Engineer: The target is a PhoH-like protein from Rhodobacterales, possibly a single domain of it. Its site combines a hydrophobic patch with a neighboring loop bearing two arginines, and the binder is a helical minibinder of 65 residues.

Target sequence: MEPRTEAQKDYVRALYENELAFGIGPAGTGKTYLAVAVGVNMFLQGHVDKIILSRPAVEAGERLGFLPGDMKEKVDPYMQPLYDALNDFLPGKQLARMMEEKTVEIAPLAFMRGRTLSHAFVVLDEAQNATSMQMKMFLTRLGEGSRMVVTGDRSQVDLPRGVQSGLKDAERLLSSIDRISFNYFTARDVVRHPLVAKIIDAYDKDAEQGG

Starting binder: DYNREEFLFAAKDLAKSDEERLRIIRAGERFLERAGGKNKMEFYVYVLNYVEQYGIDAFERLLDQ

The predicted pose of the binder on its target:
Amino acid sequence: MEPRTEAQKDYVRALYENELAFGIGPAGTGKTYLAVAVGVNMFLQGHVDKIILSRPAVEAGERLGFLPGDMKEKVDPYMQPLYDALNDFLPGKQLARMMEEKTVEIAPLAFMRGRTLSHAFVVLDEAQNATSMQMKMFLTRLGEGSRMVVTGDRSQVDLPRGVQSGLKDAERLLSSIDRISFNYFTARDVVRHPLVAKIIDAYDKDAEQGG
Amino acid sequence: DYNREEFLFAAKDLAKSDEERLRIIRAGERFLERAGGKNKMEFYVYVLNYVEQYGIDAFERLLDQ
Repeated sequence: MEPRTEAQKDYVRALYENELAFGIGPAGTGKTYLAVAVGVNMFLQGHVDKIILSRPAVEAGERLGFLPGDMKEKVDPYMQPLYDALNDFLPGKQLARMMEEKTVEIAPLAFMRGRTLSHAFVVLDEAQNATSMQMKMFLTRLGEGSRMVVTGDRSQVDLPRGVQSGLKDAERLLSSIDRISFNYFTARDVVRHPLVAKIIDAYDKDAEQGG
Repeated sequence: DYNREEFLFAAKDLAKSDEERLRIIRAGERFLERAGGKNKMEFYVYVLNYVEQYGIDAFERLLDQ
């Protein structure tokens, strides 16, 4: 997928130019998809040795975590969108081999604790759902030769009441640091199939006319 | 078991001492036993997140209910 809007083009450039970049905006803007595309390209070019995709697991705490979750479900449904993004850029057989060899990892944020992520392209998705402690934990995993991308949507916070979003803290604390890029998207950057846009327009016009 | 190995590694970093590490591990095993021993990844992640947020003492009290 190519970046289509100016914000998307600037973001892709920032992903190549910076060791840590943030992509912040609503769903459908390509913030995670483009990061995965860049990561795959950097891996294929030999700039990194592995790709690591992660996200916070906030659902389990709220419902006492009774979803199926053994490795038989190799890619947990919660992680399926990250797997699907990789599969768009890597043939399924190759991707399966890379996951078996650990050159591609898809894992929950909690499993990043204690690691130093070296020579890797690392994406933290849904970062609005990381606490401040989790965000600091994640960002400090940055090792030599690595790139980190943090993607999130400030409007979709799903944290317990009174728990501060780590994404908001990172924006406040890190926005003035050289070599850290913050990239913002709006609803105008949402990528849709052209037919879907026409369908929505037709339904919206009918609703406006009382139809 | 992959999920257990990841849990043990993460617990080592989360704990402030070897004693606390063992407490986290034992509490995690108690939790999985109560939950029927299924959905290990989600349950291990829950334990790590709960202990990180509220501490091992709070998690052990939760299990004692």

How do they meet?

Analyst: On binder helix 3, Met41, Val45 and Leu48 cover the target's Pro108, Ala110 and Phe111. Helix 1 lies along target Phe111 and the loop of Arg113, Gly114 and Arg115. All structures and outcomes here are computed, and none is backed by experiment.

Engineer: How does the binder fare with Glu6→Phe/Glu42→Tyr?

Analyst: The pair is computed to be strongly unfavorable, so the start remains the incumbent. Originally, Glu6 on helix 1 rests against target Phe111, and Glu42 on helix 3 sits near the like charge of target Asp76. The mutant cannot be placed reliably on the target, and this design alone cannot show which mutation is responsible.

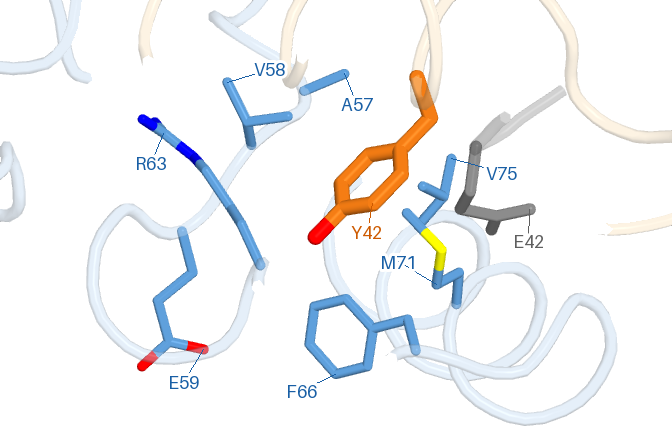
Binder Glu42→Tyr, with the old side chain gray, the new one orange, and target residues including Glu59, Phe66 and Met71 blue. Here and below, any dashes link polar atoms that lie close in one sampled model; the text counts only contacts that most of the models share.

Engineer: What about Phe9→Arg, on helix 1?

Analyst: That is computed to be favorable, and it becomes the incumbent. Like the phenylalanine, Arg9 lies against target Gly114 and Arg115, although it brings a positive charge close to the latter. The binder shifts, and its Ala10 now meets target Arg113. Arginine's long, flexible chain may preserve the packing while allowing a fit that outweighs the repulsion.

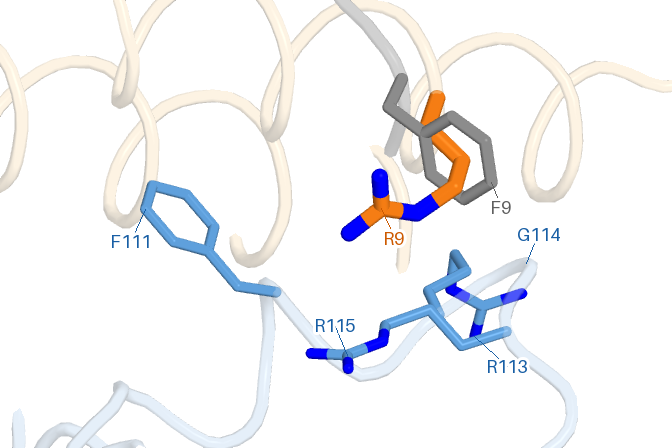
Binder Phe9→Arg beside target Phe111, Arg113, Gly114 and Arg115.

Engineer: With Arg9 carried forward, what does Ala10→Glu do next door?

Analyst: It is computed to be unfavorable by a wide margin. Ala10 tucks against target Arg113, whereas the glutamate design has no dependable bound arrangement. An acid beside an arginine looks attractive, but this spot may only have room for a small side chain.

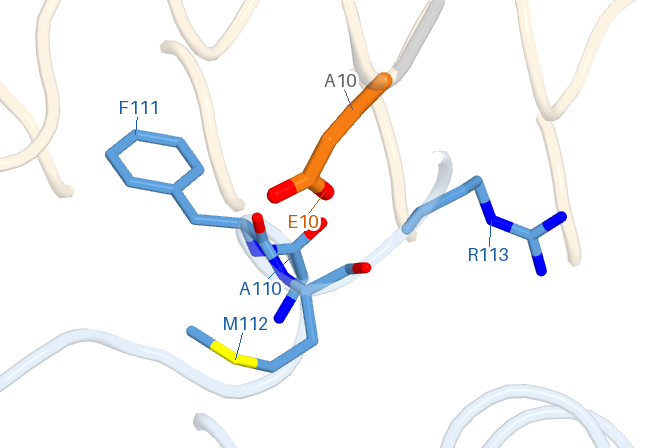
Binder Ala10→Glu, laid onto the earlier design's pose, with target Ala110, Phe111, Met112 and Arg113.

Engineer: And Met41→Glu/Glu42→Arg, on helix 3?

Analyst: Together they are computed to be about neutral, and the incumbent stays. Glu41 keeps the methionine's contacts with target Pro108 and Phe111. Glu42 has no consistent partner in the incumbent, and Arg42 only grazes target Glu59, Met71 and Lys74. Perhaps glutamate's carbon stem substitutes for methionine, though the two mutations could also offset each other.

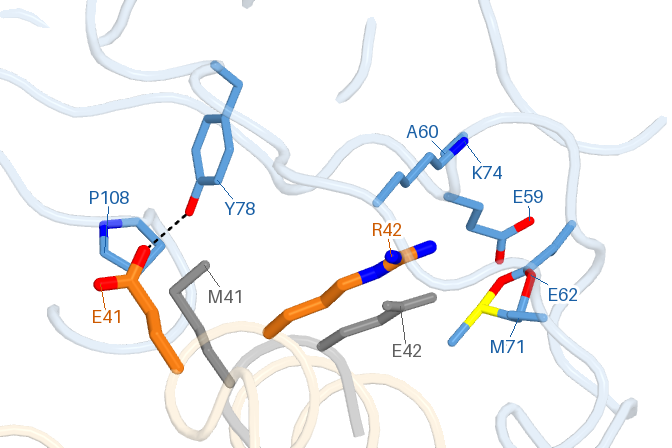
Binder Met41→Glu/Glu42→Arg amid target residues including Glu59, Met71, Lys74 and Pro108.

Engineer: What happens with Lys38→Arg, in the loop before helix 3?

Analyst: The computed result is essentially unchanged, so Lys38 is retained. Neither side chain holds a lasting contact with the target. Trading one positive residue for another there presumably gives the interface little to respond to.

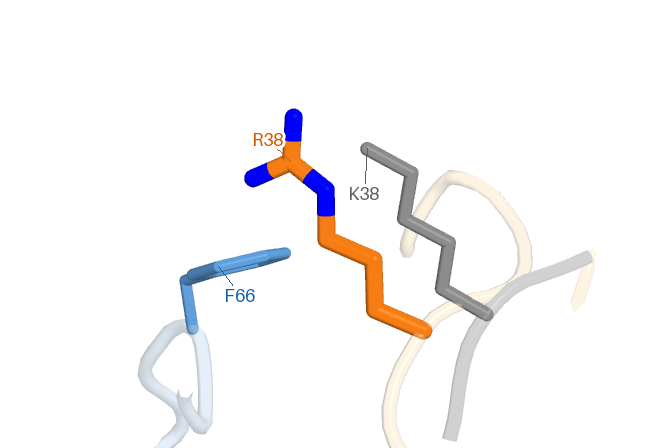
Binder Lys38→Arg shown with target Phe66.

Engineer: Back on helix 1, how does Asp13→Glu compare?

Analyst: It is computed to be unfavorable. Asp13 sits against target Arg113 and Gly114 and forms a salt bridge with the arginine. Glu13 still touches both but loses the bridge. The charge is the same, so the likely cause is geometry: an extra methylene carries the carboxylate out of position.

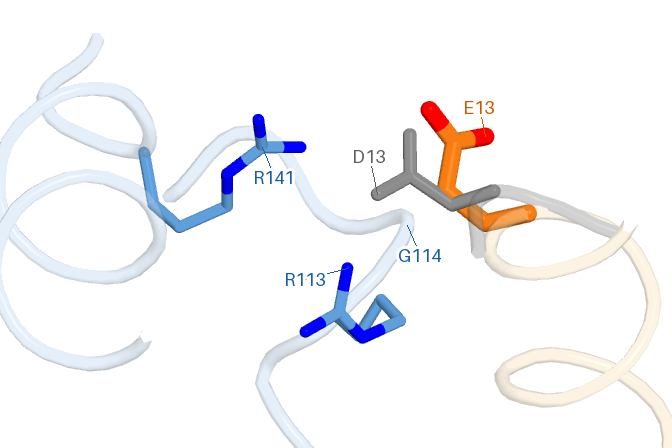
Binder Asp13→Glu with target Arg113, Gly114 and Arg141.

Engineer: What does Glu6→Phe do by itself?

Analyst: Alone, it is computed to be highly unfavorable. Where Glu6 leans on target Phe111, the mutant offers no trustworthy complex. An aromatic neighbor does not guarantee useful ring stacking. This mutation could account for the earlier result with Tyr42, but the background differs, and the tyrosine's own effect remains unknown.

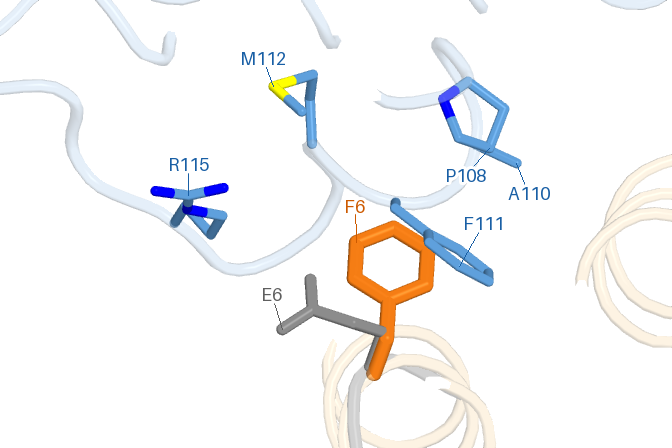
Binder Glu6→Phe, laid onto the earlier design's pose, with target residues including Pro108, Phe111 and Arg115.

Engineer: How about Val45→Trp, on helix 3?

Analyst: That design is computed to be very unfavorable. Val45 nestles against target Pro108, Ala110 and Phe111, and with tryptophan the binder's placement becomes uncertain. The valine probably fills the available space already, so a bulky indole would hold the helix away from the patch.

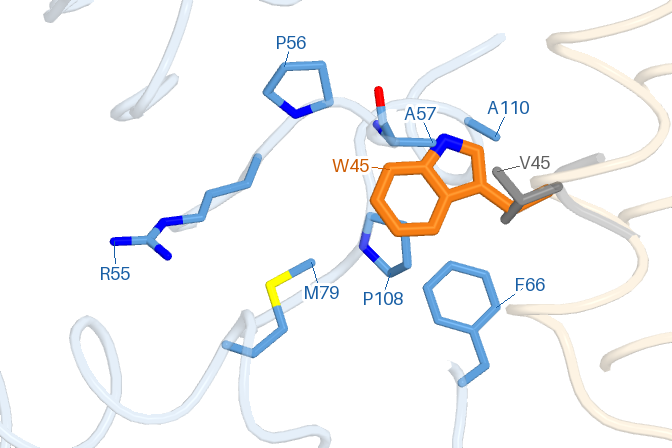
Binder Val45→Trp among target residues including Ala57, Phe66, Pro108 and Ala110.

Engineer: And Asp13→Pro?

Analyst: Proline is computed to be sharply unfavorable. It touches target Arg113 but gives up the salt bridge and the Gly114 contact, and binder Ala10 also parts from Arg113. Binder Arg9 gains a hydrogen bond to that arginine's backbone, and binder Glu52 gains packing against it, without making up the loss. Proline has neither a charge nor an amide hydrogen, so it may distort helix 1 as well as removing the ion pair.

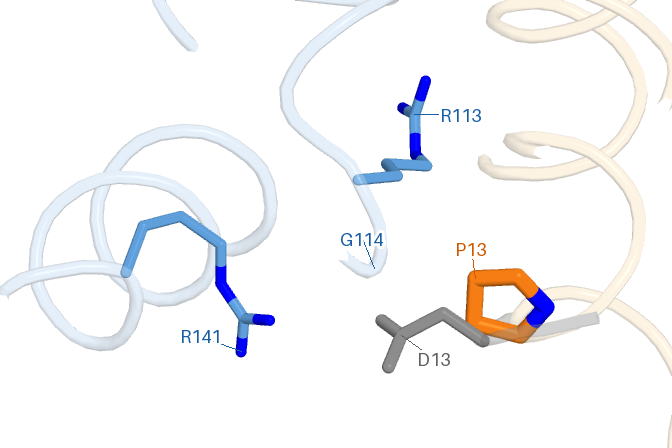
Binder Asp13→Pro near target Arg113, Gly114 and Arg141.

Engineer: What is the result for Glu6→Val?

Analyst: It is computed to be heavily unfavorable. No reliable arrangement emerges to replace the one with Glu6 against target Phe111. Valine is much smaller than phenylalanine, so bulk alone cannot explain both results. My inference is that this position is poorly suited to hydrophobic side chains.

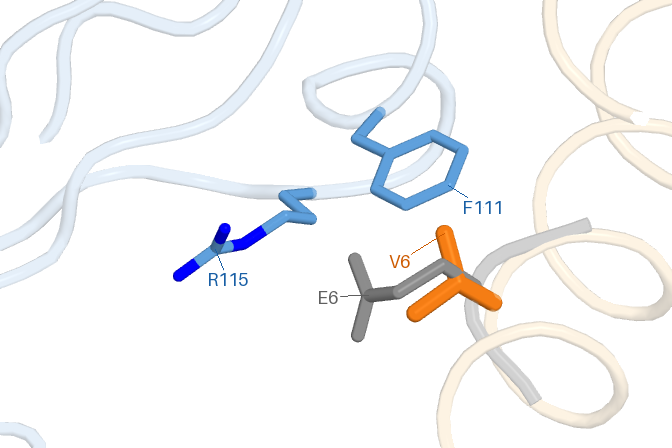
Binder Glu6→Val beside target Phe111 and Arg115.

Engineer: Where does Asp13→Gln land?

Analyst: Far behind the incumbent: it is computed to be strongly unfavorable. Neutral glutamine cannot reproduce aspartate's salt bridge to target Arg113, and the binder has no well-defined position. Together with glutamate and proline, it suggests that this spot needs both a negative charge and a short reach.

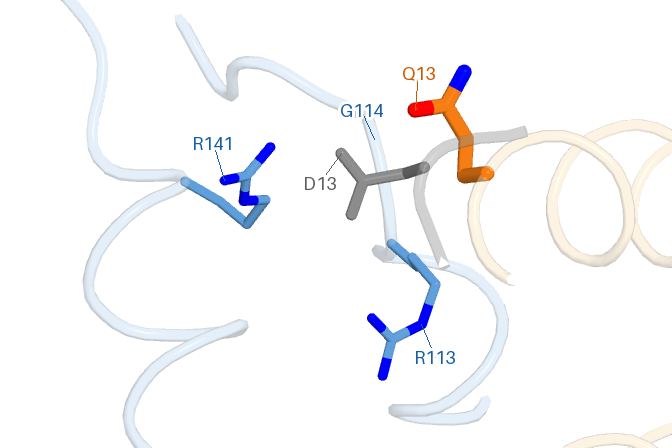
Binder Asp13→Gln alongside target Arg113, Gly114 and Arg141.

Engineer: What about Leu48→Tyr, on helix 3?

Analyst: The change is computed to be very unfavorable. Leu48 covers target Ala110 and Phe111, while the tyrosine complex is too uncertain to read contacts from. A longer, rigid ring tipped with a hydroxyl may fit badly where leucine makes a compact nonpolar contact.

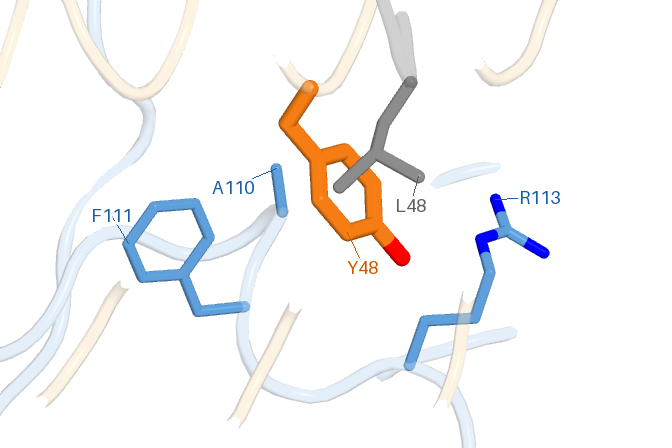
Binder Leu48→Tyr with target Ala110, Phe111 and Arg113.

Engineer: And Leu14→Glu, on helix 1?

Analyst: This one is computed to be severely unfavorable. Leu14 lies against target Arg113, and the glutamate design finds no convincing docked position. Arginine has a hydrocarbon stem as well as a charged tip, and leucine may supply nonpolar cover that an acid cannot.

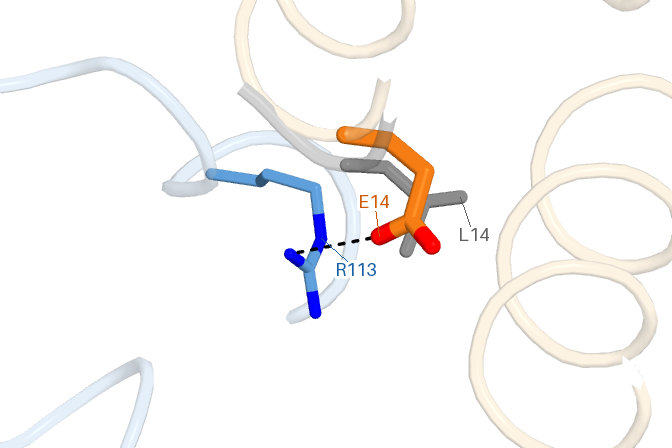
Binder Leu14→Glu next to target Arg113.

Engineer: How does Glu6→Asn fare?

Analyst: It is computed to be favorable, giving a new incumbent with Asn6 and Arg9. Asn6 keeps the contact with target Phe111, and binder Tyr2 gains a hydrogen bond to target Glu105. A shorter, uncharged side chain may let this end of the binder settle closer, while retaining the polarity that valine and phenylalanine lack.

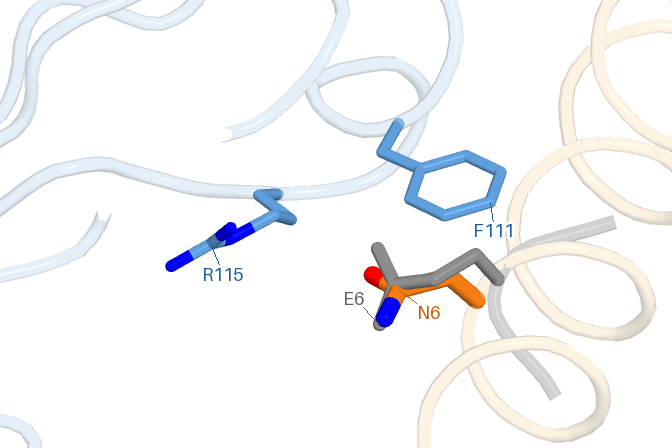
Binder Glu6→Asn with target Phe111 and Arg115.

Engineer: On that background, what does Arg9→Ile do?

Analyst: Isoleucine is computed to be unfavorable, so Arg9 stays. In this incumbent, the arginine hydrogen-bonds to the backbone of target Phe111 and runs along Gly114 and Arg115. Ile9 keeps only Gly114, and the binder moves. Relieving the like-charge pairing apparently does not repay the lost reach and hydrogen bond.

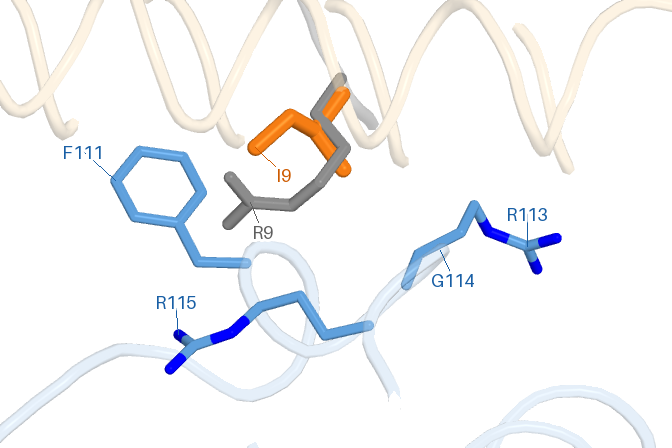
Binder Arg9→Ile near target Phe111, Arg113, Gly114 and Arg115.

Engineer: What about Gln53→Trp, on helix 3?

Analyst: It is computed to be unfavorable. Gln53 only brushes target Thr131 and Val163, whereas Trp53 presses against Thr131 and Pro160. The contacts do not explain why this fuller packing comes out behind.

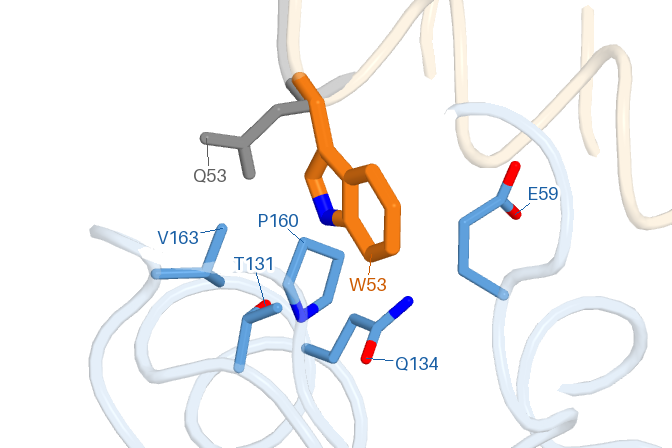
Binder Gln53→Trp among target residues including Thr131, Pro160 and Val163.

Engineer: And Phe31→Val/Phe43→Asn, on helices 2 and 3?

Analyst: The pair is computed to be favorable and joins the incumbent. Both phenylalanines touch target Pro68, and Phe43 also meets Met71. Afterwards, Val31 has no persistent target contact and Asn43 just skims Met71, but binder Leu62 on helix 4 now rests on target Phe66. Removing the rings may let the surfaces settle differently, though neither mutation can be credited separately.

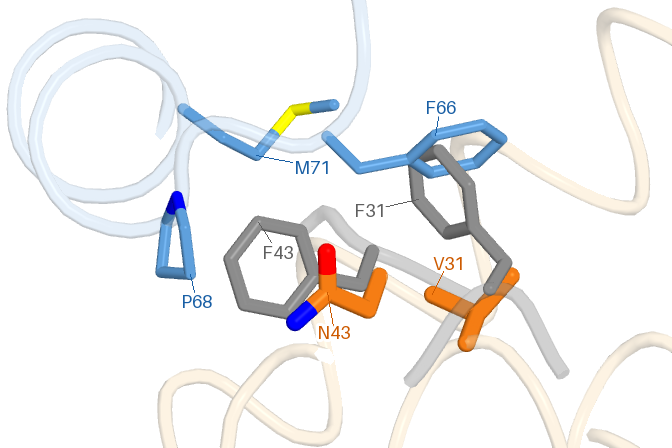
Binder Phe31→Val/Phe43→Asn with target Phe66, Pro68 and Met71.

Engineer: Which design is best overall?

Analyst: The one carrying Glu6→Asn/Phe9→Arg/Phe31→Val/Phe43→Asn. It is computed to be far more favorable than the start, and its interface is predicted with confidence.

Its sequence: DYNRENFLRAAKDLAKSDEERLRIIRAGERVLERAGGKNKMENYVYVLNYVEQYGIDAFERLLDQ

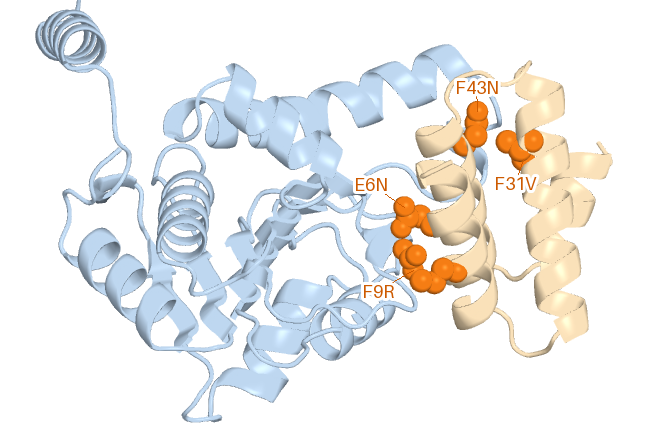
The whole final complex, with the target pale blue, the binder pale orange, and side chains that differ from the start as orange spheres.

Engineer: So what does this target want from a binder?

Analyst: The predictions favor modest aliphatic side chains, binder Val45 and Leu48, over the target's Pro108, Ala110 and Phe111 patch, flanked by binder Met41 and Tyr44. Around target Arg113, they favor a small Ala10, a nonpolar Leu14 and a short, acidic Asp13, with Glu52 supplying another salt bridge. Beside target Phe111, they prefer a compact polar residue at binder position 6 and a long hydrogen-bond donor at position 9.

Other modelled contacts are not probed by mutation. Binder Tyr2 hydrogen-bonds to target Glu105, binder Asn49 and Glu52 to target Gln134, and binder Tyr46 to the backbone of target Gly61 and Gly65.

The predictions also favor Val31 and Asn43, taken together, over two phenylalanines. They argue against hydrophobic residues at binder positions 6 and 9, glutamate at 10 or 14, disturbing Asp13, and large aromatic rings at 45, 48 or 53.